# Designing a minibinder around a repressor's tyrosine

A tyrosine sits on a strand of the penicillinase repressor from Anaerobutyricum hallii, beside a loop rich in positive charge and near a phenylalanine. This is the surface our 94-residue minibinder faces. The structures here are computed, so every effect on binding is a prediction rather than a measurement.

Target sequence: MNTKRLTNSEKQIMEVLWKSDVPLSSHDIILSSSDKTWKNSSVHLLLNSLLDKELIEVAGFEKRTKNYARVFKPTLSYVDYILTVLTKNSDKEKRAELLSKLIKQENDTELLKDIMMGIQNRLQQQ

Starting binder: SDEERAEELLRELGRVLRALRDQDDIPEEAIAIVRRALGLEDDDDDEPALRLFFALRRAALANDIAGMVRATRGRINDRFLRGLRELIDFFARQ

At the outset, a binder loop pairs its backbone with that tyrosine, the target's Tyr68. Binder helix 2 meets the target's Lys63 and Lys66, while helix 3 runs across Phe61 and Arg70. Every swap is in the binder, and each variant is compared with the parent, the best design so far.

## 1. D46P and R57Q

With D46P and R57Q, both in helix 3, the design comes out far ahead in the prediction. Pro46 gives up aspartate's hydrogen bond to the target's Tyr68 but still rests against the ring. Arg57 sat near the target's Arg70, so neutral glutamine plausibly relieves repulsion. The binder's Asp25 also gains a salt bridge to Arg64, and its Glu47 reaches Phe61. Either swap could be responsible, and both enter the new parent.

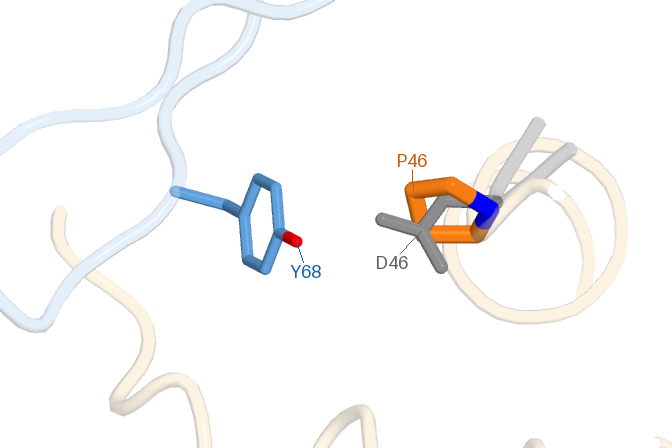
D46P beside the target's Tyr68, with the old side chain gray, the new one orange and target residues blue. Each close-up shows one of several predicted models, with close polar atoms joined by dashes; the text follows the consensus of the predictions, so the two can differ.

## 2. I31V and R51A

Combining I31V in helix 2 with R51A in helix 3 is expected to reduce affinity. Val31 still touches the target's Tyr68, but Ala51 hardly reaches Phe61. Arginine's long carbon chain may provide useful cover for that ring. The parent stays.

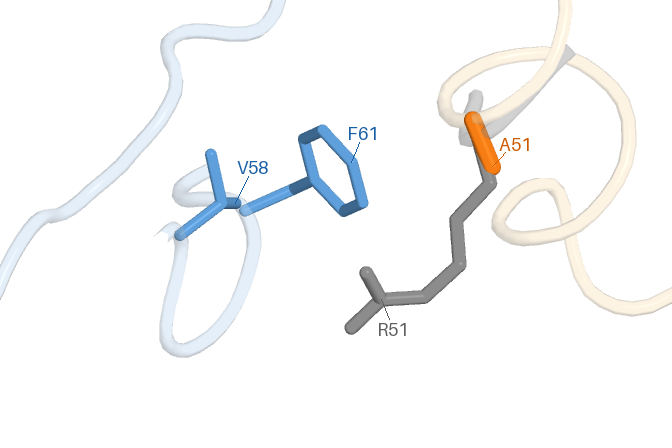
R51A with the target's Val58 and Phe61.

## 3. I26L, E28D and E47M

The modelled interaction gets much weaker with I26L, E28D and E47M. In the binder's loop, Leu26 keeps the backbone bond to the target's Tyr68, and in helix 3, Met47 still meets Phe61. Asp28, in helix 2, retains the salt bridge to Lys63 but no longer lies along that lysine or Tyr68. The binder also loses Asp25's bridge to Arg64 and Arg51's contact with Phe61, so the cost may be spread around.

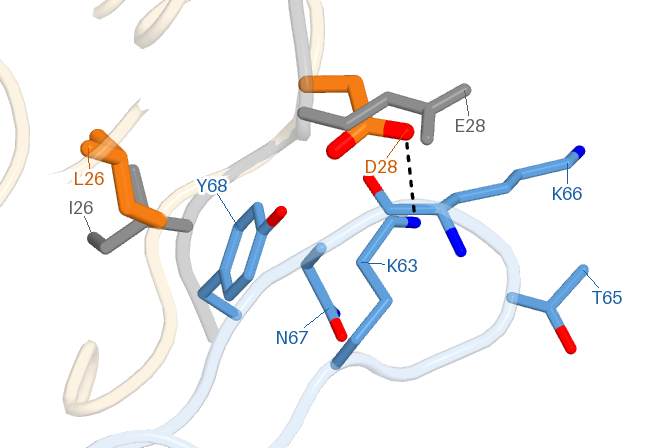
E28D and I26L beside the target's Lys63, Lys66 and Tyr68.

## 4. E28R, R51E and F54Y

This variant, carrying E28R, R51E and F54Y, scores below the parent. Arg28 finds hydrogen bonds to the backbone of the target's Arg64 and Thr65, but trades the salt bridge with Lys63 for like-charge proximity. Helix 3's Glu51 and Tyr54 preserve the old contacts, making the charge reversal at 28 the likeliest suspect.

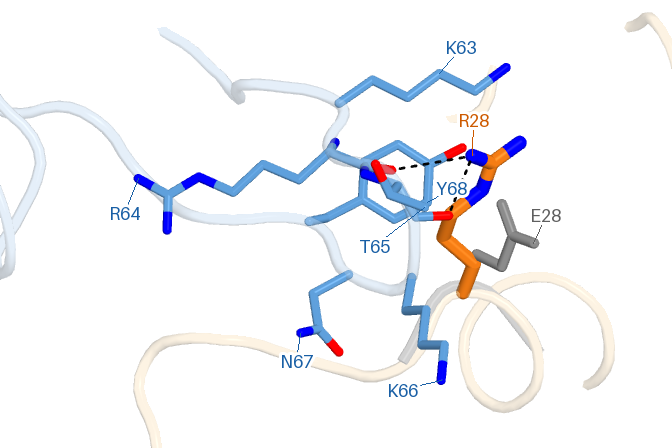
E28R against the target's stretch from Lys63 to Tyr68.

## 5. D24Y, P27R and R51Q

Predicted affinity is lower with the loop swaps D24Y and P27R plus R51Q. Asp24 hydrogen-bonded to the target's Ser26 and His44, whereas tyrosine only leans on His44. Position 27 remains peripheral and Gln51 still touches Phe61, so the lost polar bonds are a reasonable explanation.

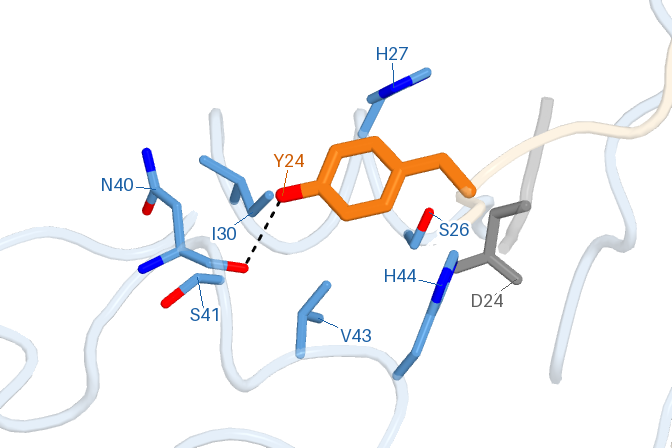
D24Y near the target's Ser26, His27 and His44.

## 6. E47D and L50I

Two conservative helix 3 swaps, E47D and L50I, come out far behind in the prediction. The shorter Asp47 only grazes the target's Phe61, and the binder's Phe54 shifts from that ring to Val58. Ile50 still touches Phe61 and Tyr68, though branching close to the backbone may suit the helix less well.

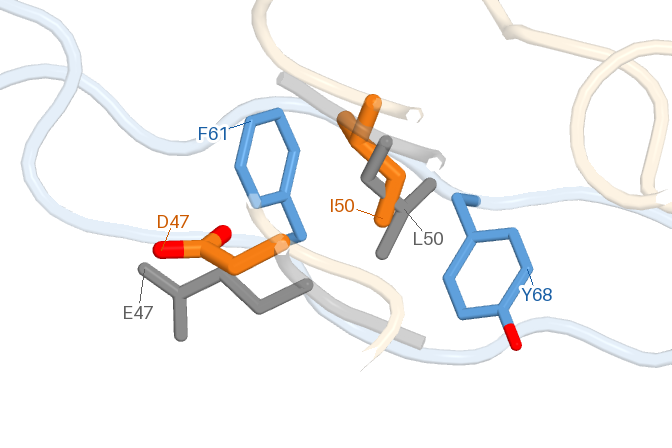
L50I and E47D with the target's Phe61 and Tyr68.

## 7. I31F, P46D and L50F

Together, I31F, P46D and L50F score far below the parent. All three positions touched the target's Tyr68, and the variant cannot be placed reliably. Two added rings may crowd the tyrosine, but that is a guess.

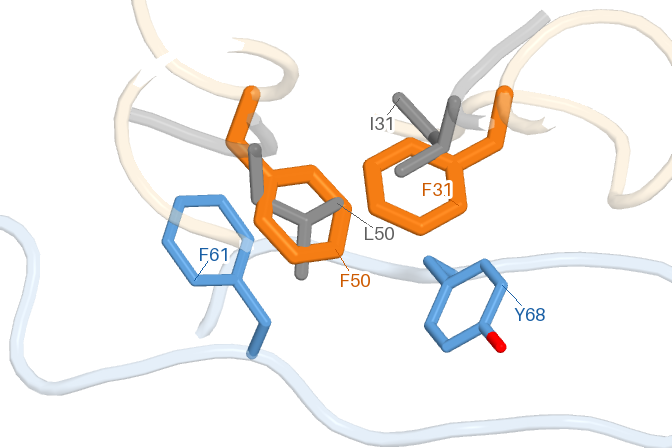
L50F and I31F with the target's Phe61 and Tyr68.

## 8. I26S and L50D

I26S with L50D is expected to reduce affinity sharply. No dependable binding arrangement emerges. The parent's Leu50 contacts the target's Phe61 and Tyr68, and a short, charged aspartate would probably pay heavily for shedding water there.

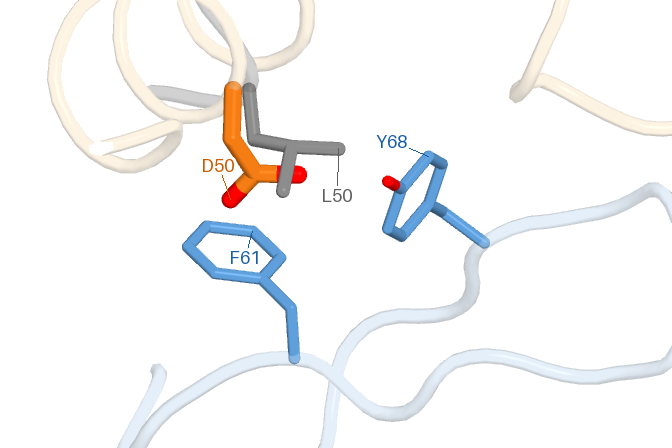
L50D overlaid on the parent's pose, with the target's Phe61 and Tyr68.

## 9. E28D and R35F

The modelled interaction gets weaker with E28D and R35F, both in helix 2. Asp28 keeps the bridge to the target's Lys63 and adds a hydrogen bond to Asn67's backbone, yet again falls short of Tyr68. The binder's Pro46 loses that ring too, and Phe35 finds no lasting partner where arginine had brushed it. Thinner coverage of the tyrosine may be the cost.

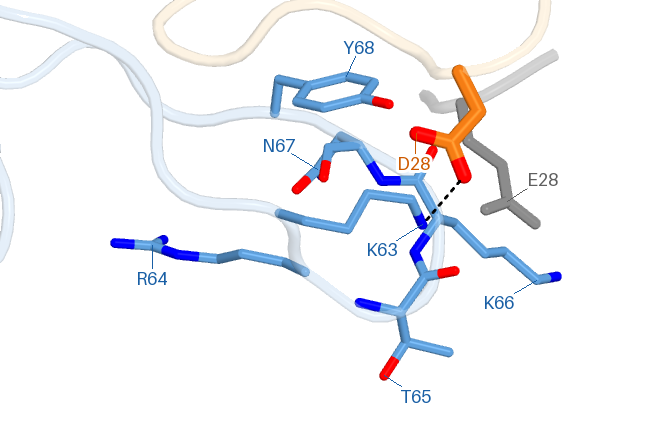
E28D beside the target's Lys63, Asn67 and Tyr68.

## 10. E47D, L50I and R51Q

Predicted affinity is much lower for E47D, L50I and R51Q. This is variant 6 with another neighbor of the target's Phe61 changed, and now the binder's placement is uncertain as well. Arg51 may have helped steady an already weakened patch.

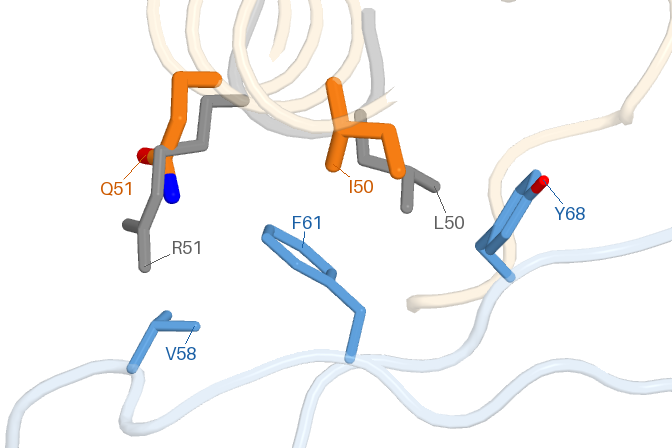
L50I and R51Q with the target's Val58, Phe61 and Tyr68.

## 11. I26V and L61F

I26V and L61F leave predicted affinity essentially unchanged. Val26 keeps the backbone bond to the target's Tyr68 and also nestles against it. In helix 3, the binder's new Phe61 makes fuller contact with the target's His44 than leucine did. The added contact brings no clear benefit, and neither swap is kept.

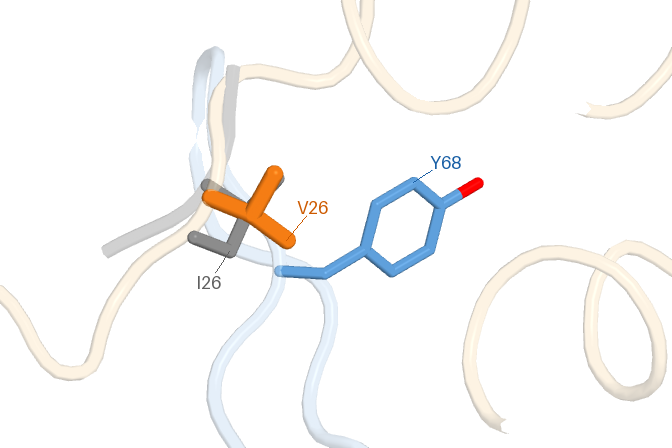
I26V beside the target's Tyr68.

## 12. D25L and L50D

The pairing of D25L and L50D comes out far behind in the prediction. Leucine cannot reproduce Asp25's salt bridge to the target's Arg64, and position 50 again carries a charge where the aromatic rings sat. The modelled complex is too uncertain to separate these effects.

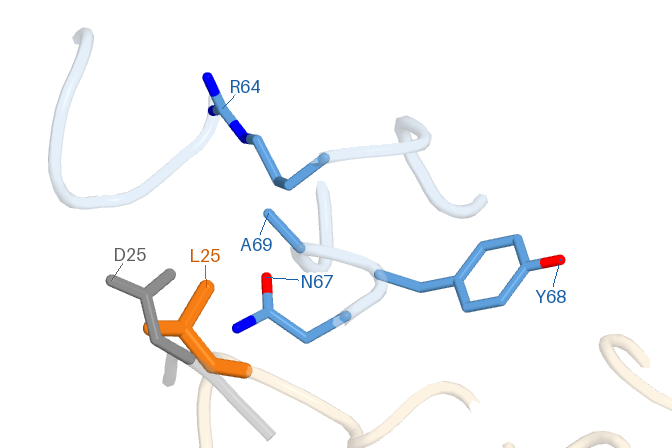
D25L near the target's Arg64, Asn67, Tyr68 and Ala69.

## 13. E47Y, L50V and R51F

With E47Y, L50V and R51F, the variant scores far below the parent. All three original side chains lay against the target's Phe61, and their replacements yield no trustworthy arrangement. Shape may matter more here than simply supplying hydrophobic groups.

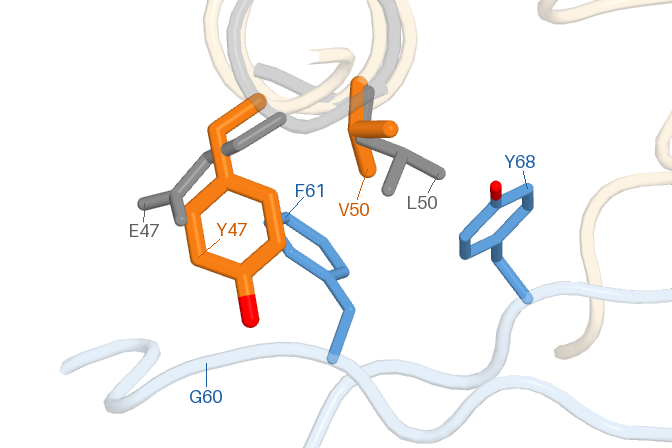
E47Y and L50V with the target's Gly60, Phe61 and Tyr68.

## 14. D24K, I26T and F54H

D24K, I26T and F54H are expected to reduce affinity. Lys24 loses the hydrogen bonds to the target's Ser26 and His44, and His54 leaves Phe61 and Arg70 for Val58. Thr26 maintains the backbone pairing, but the binder's Asp25 loses Arg64. A lysine probably sits poorly beside this positively charged surface.

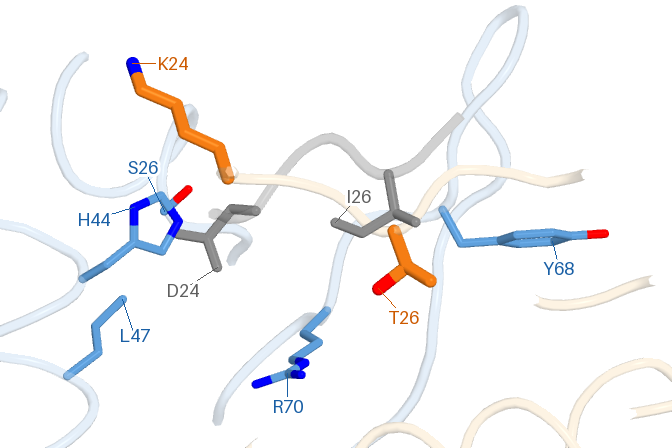
D24K and I26T with the target's Ser26, His44, Tyr68 and Arg70.

## 15. D24E, D25E and I26A

Three adjacent loop swaps, D24E, D25E and I26A, come out ahead in the prediction. Glu24 hydrogen-bonds to the target's Ser26, rests on His44 and forms a salt bridge with Arg70. Glu25 exchanges the Arg64 bridge for a hydrogen bond to Asn67, while Ala26 keeps the backbone bond to Tyr68.

The binder's Gln57 now hydrogen-bonds to His44 and its Asp22 meets Ser41, although Glu28 slips off Tyr68. Glutamate's extra reach may help, but no swap is tested alone. All three carry forward into the new parent.

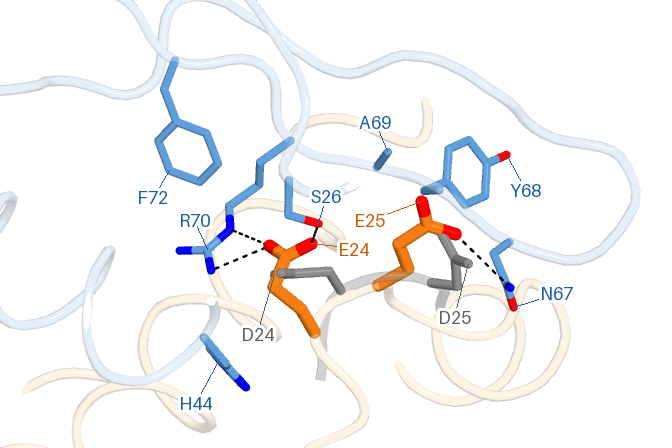
D24E and D25E with the target's Ser26, His44, Asn67 and Arg70.

## 16. E28K, L50K and L61F

The modelled interaction gets weaker with E28K, L50K and L61F. Like arginine earlier, Lys28 bonds to the target's loop backbone but forfeits the Lys63 salt bridge. Lys50 still touches both aromatic rings, perhaps because its long carbon chain partly mimics leucine. The binder's Phe61 leaves the target's His44 and Leu45, and Gln57's hydrogen bond disappears.

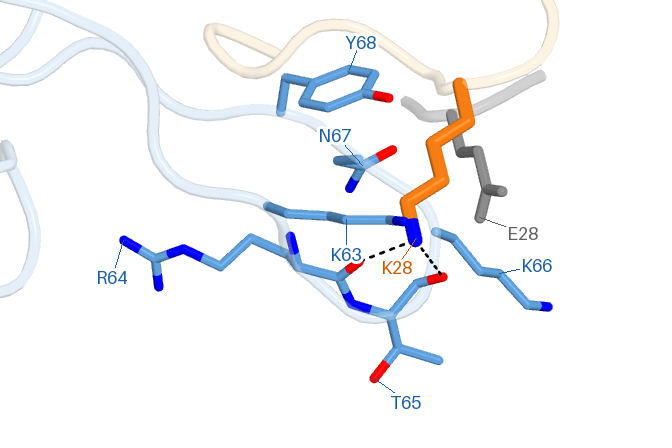
E28K against the target's stretch from Lys63 to Tyr68.

## 17. L50D and A92E

Predicted affinity is much lower with L50D and A92E. Position 92, in helix 5, has no stable target contact before or after, which points toward Asp50. It remains against the target's Phe61 and Tyr68, probably an unfavorable setting for a carboxylate. The binder's Arg21 and Gln57 also lose their hydrogen bonds to His44.

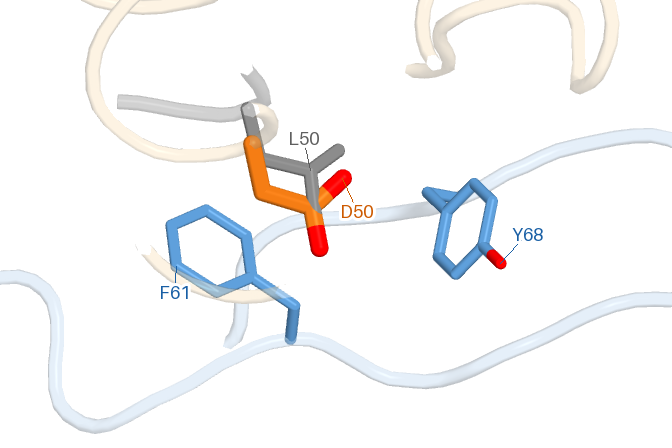
L50D with the target's Phe61 and Tyr68.

## 18. P27N, E28W and L50D

The combination of P27N, E28W and L50D scores far below the parent, with no reliable placement. Asparagine removes proline's constraint on the loop, and tryptophan cannot form a salt bridge with the target's Lys63. Asp50 recurs too, so the other swaps are hard to judge.

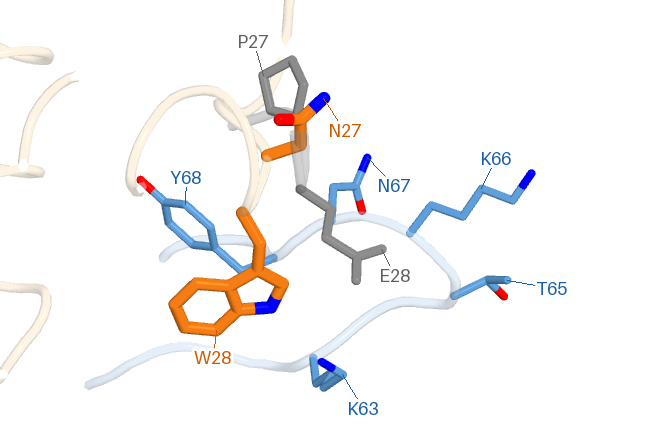
E28W and P27N near the target's Lys63, Lys66, Asn67 and Tyr68.

## What this target wants

The best design is variant 15, which combines D24E, D25E, I26A, D46P and R57Q. It scores far above the start, and its interface is modelled with confidence.

Final binder: SDEERAEELLRELGRVLRALRDQEEAPEEAIAIVRRALGLEDDDDPEPALRLFFALQRAALANDIAGMVRATRGRINDRFLRGLRELIDFFARQ

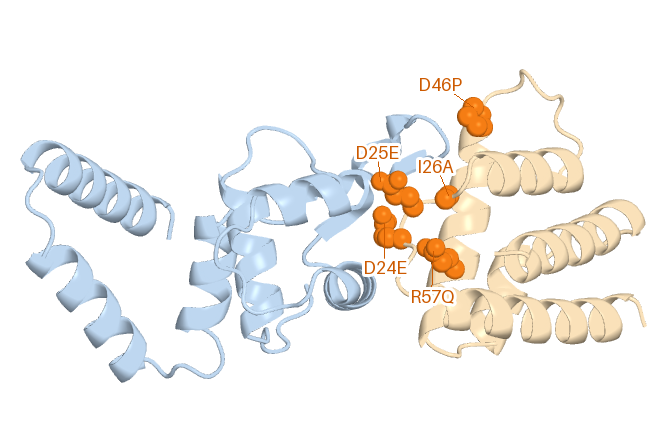
The final complex, with the target pale blue, the binder pale orange and side chains that differ from the start as orange spheres.

The predictions favor leucine at binder position 50, against the target's Phe61 and Tyr68. Every variant replacing it falls behind, though each carries other swaps too. Around it, Ile31 and Pro46 cover Tyr68, while the long Glu47 and Arg51 side chains and the Phe54 ring cover Phe61.

Along the polar edge, they favor binder glutamates at 24, 25 and 28, reaching the target's Arg70, Asn67 and Lys63 respectively. Position 26 bonds through its backbone, so alanine can serve. Neutral Gln57 suits the space by the target's His44, and the binder's Arg58, never varied, pairs with Asp52.

On this computed evidence, avoid aspartate at 50, positive charge at 24, 28 or 57, and shortening the side chains at 28, 47 or 51. Extra aromatic bulk brings no predicted gain in any combination tried.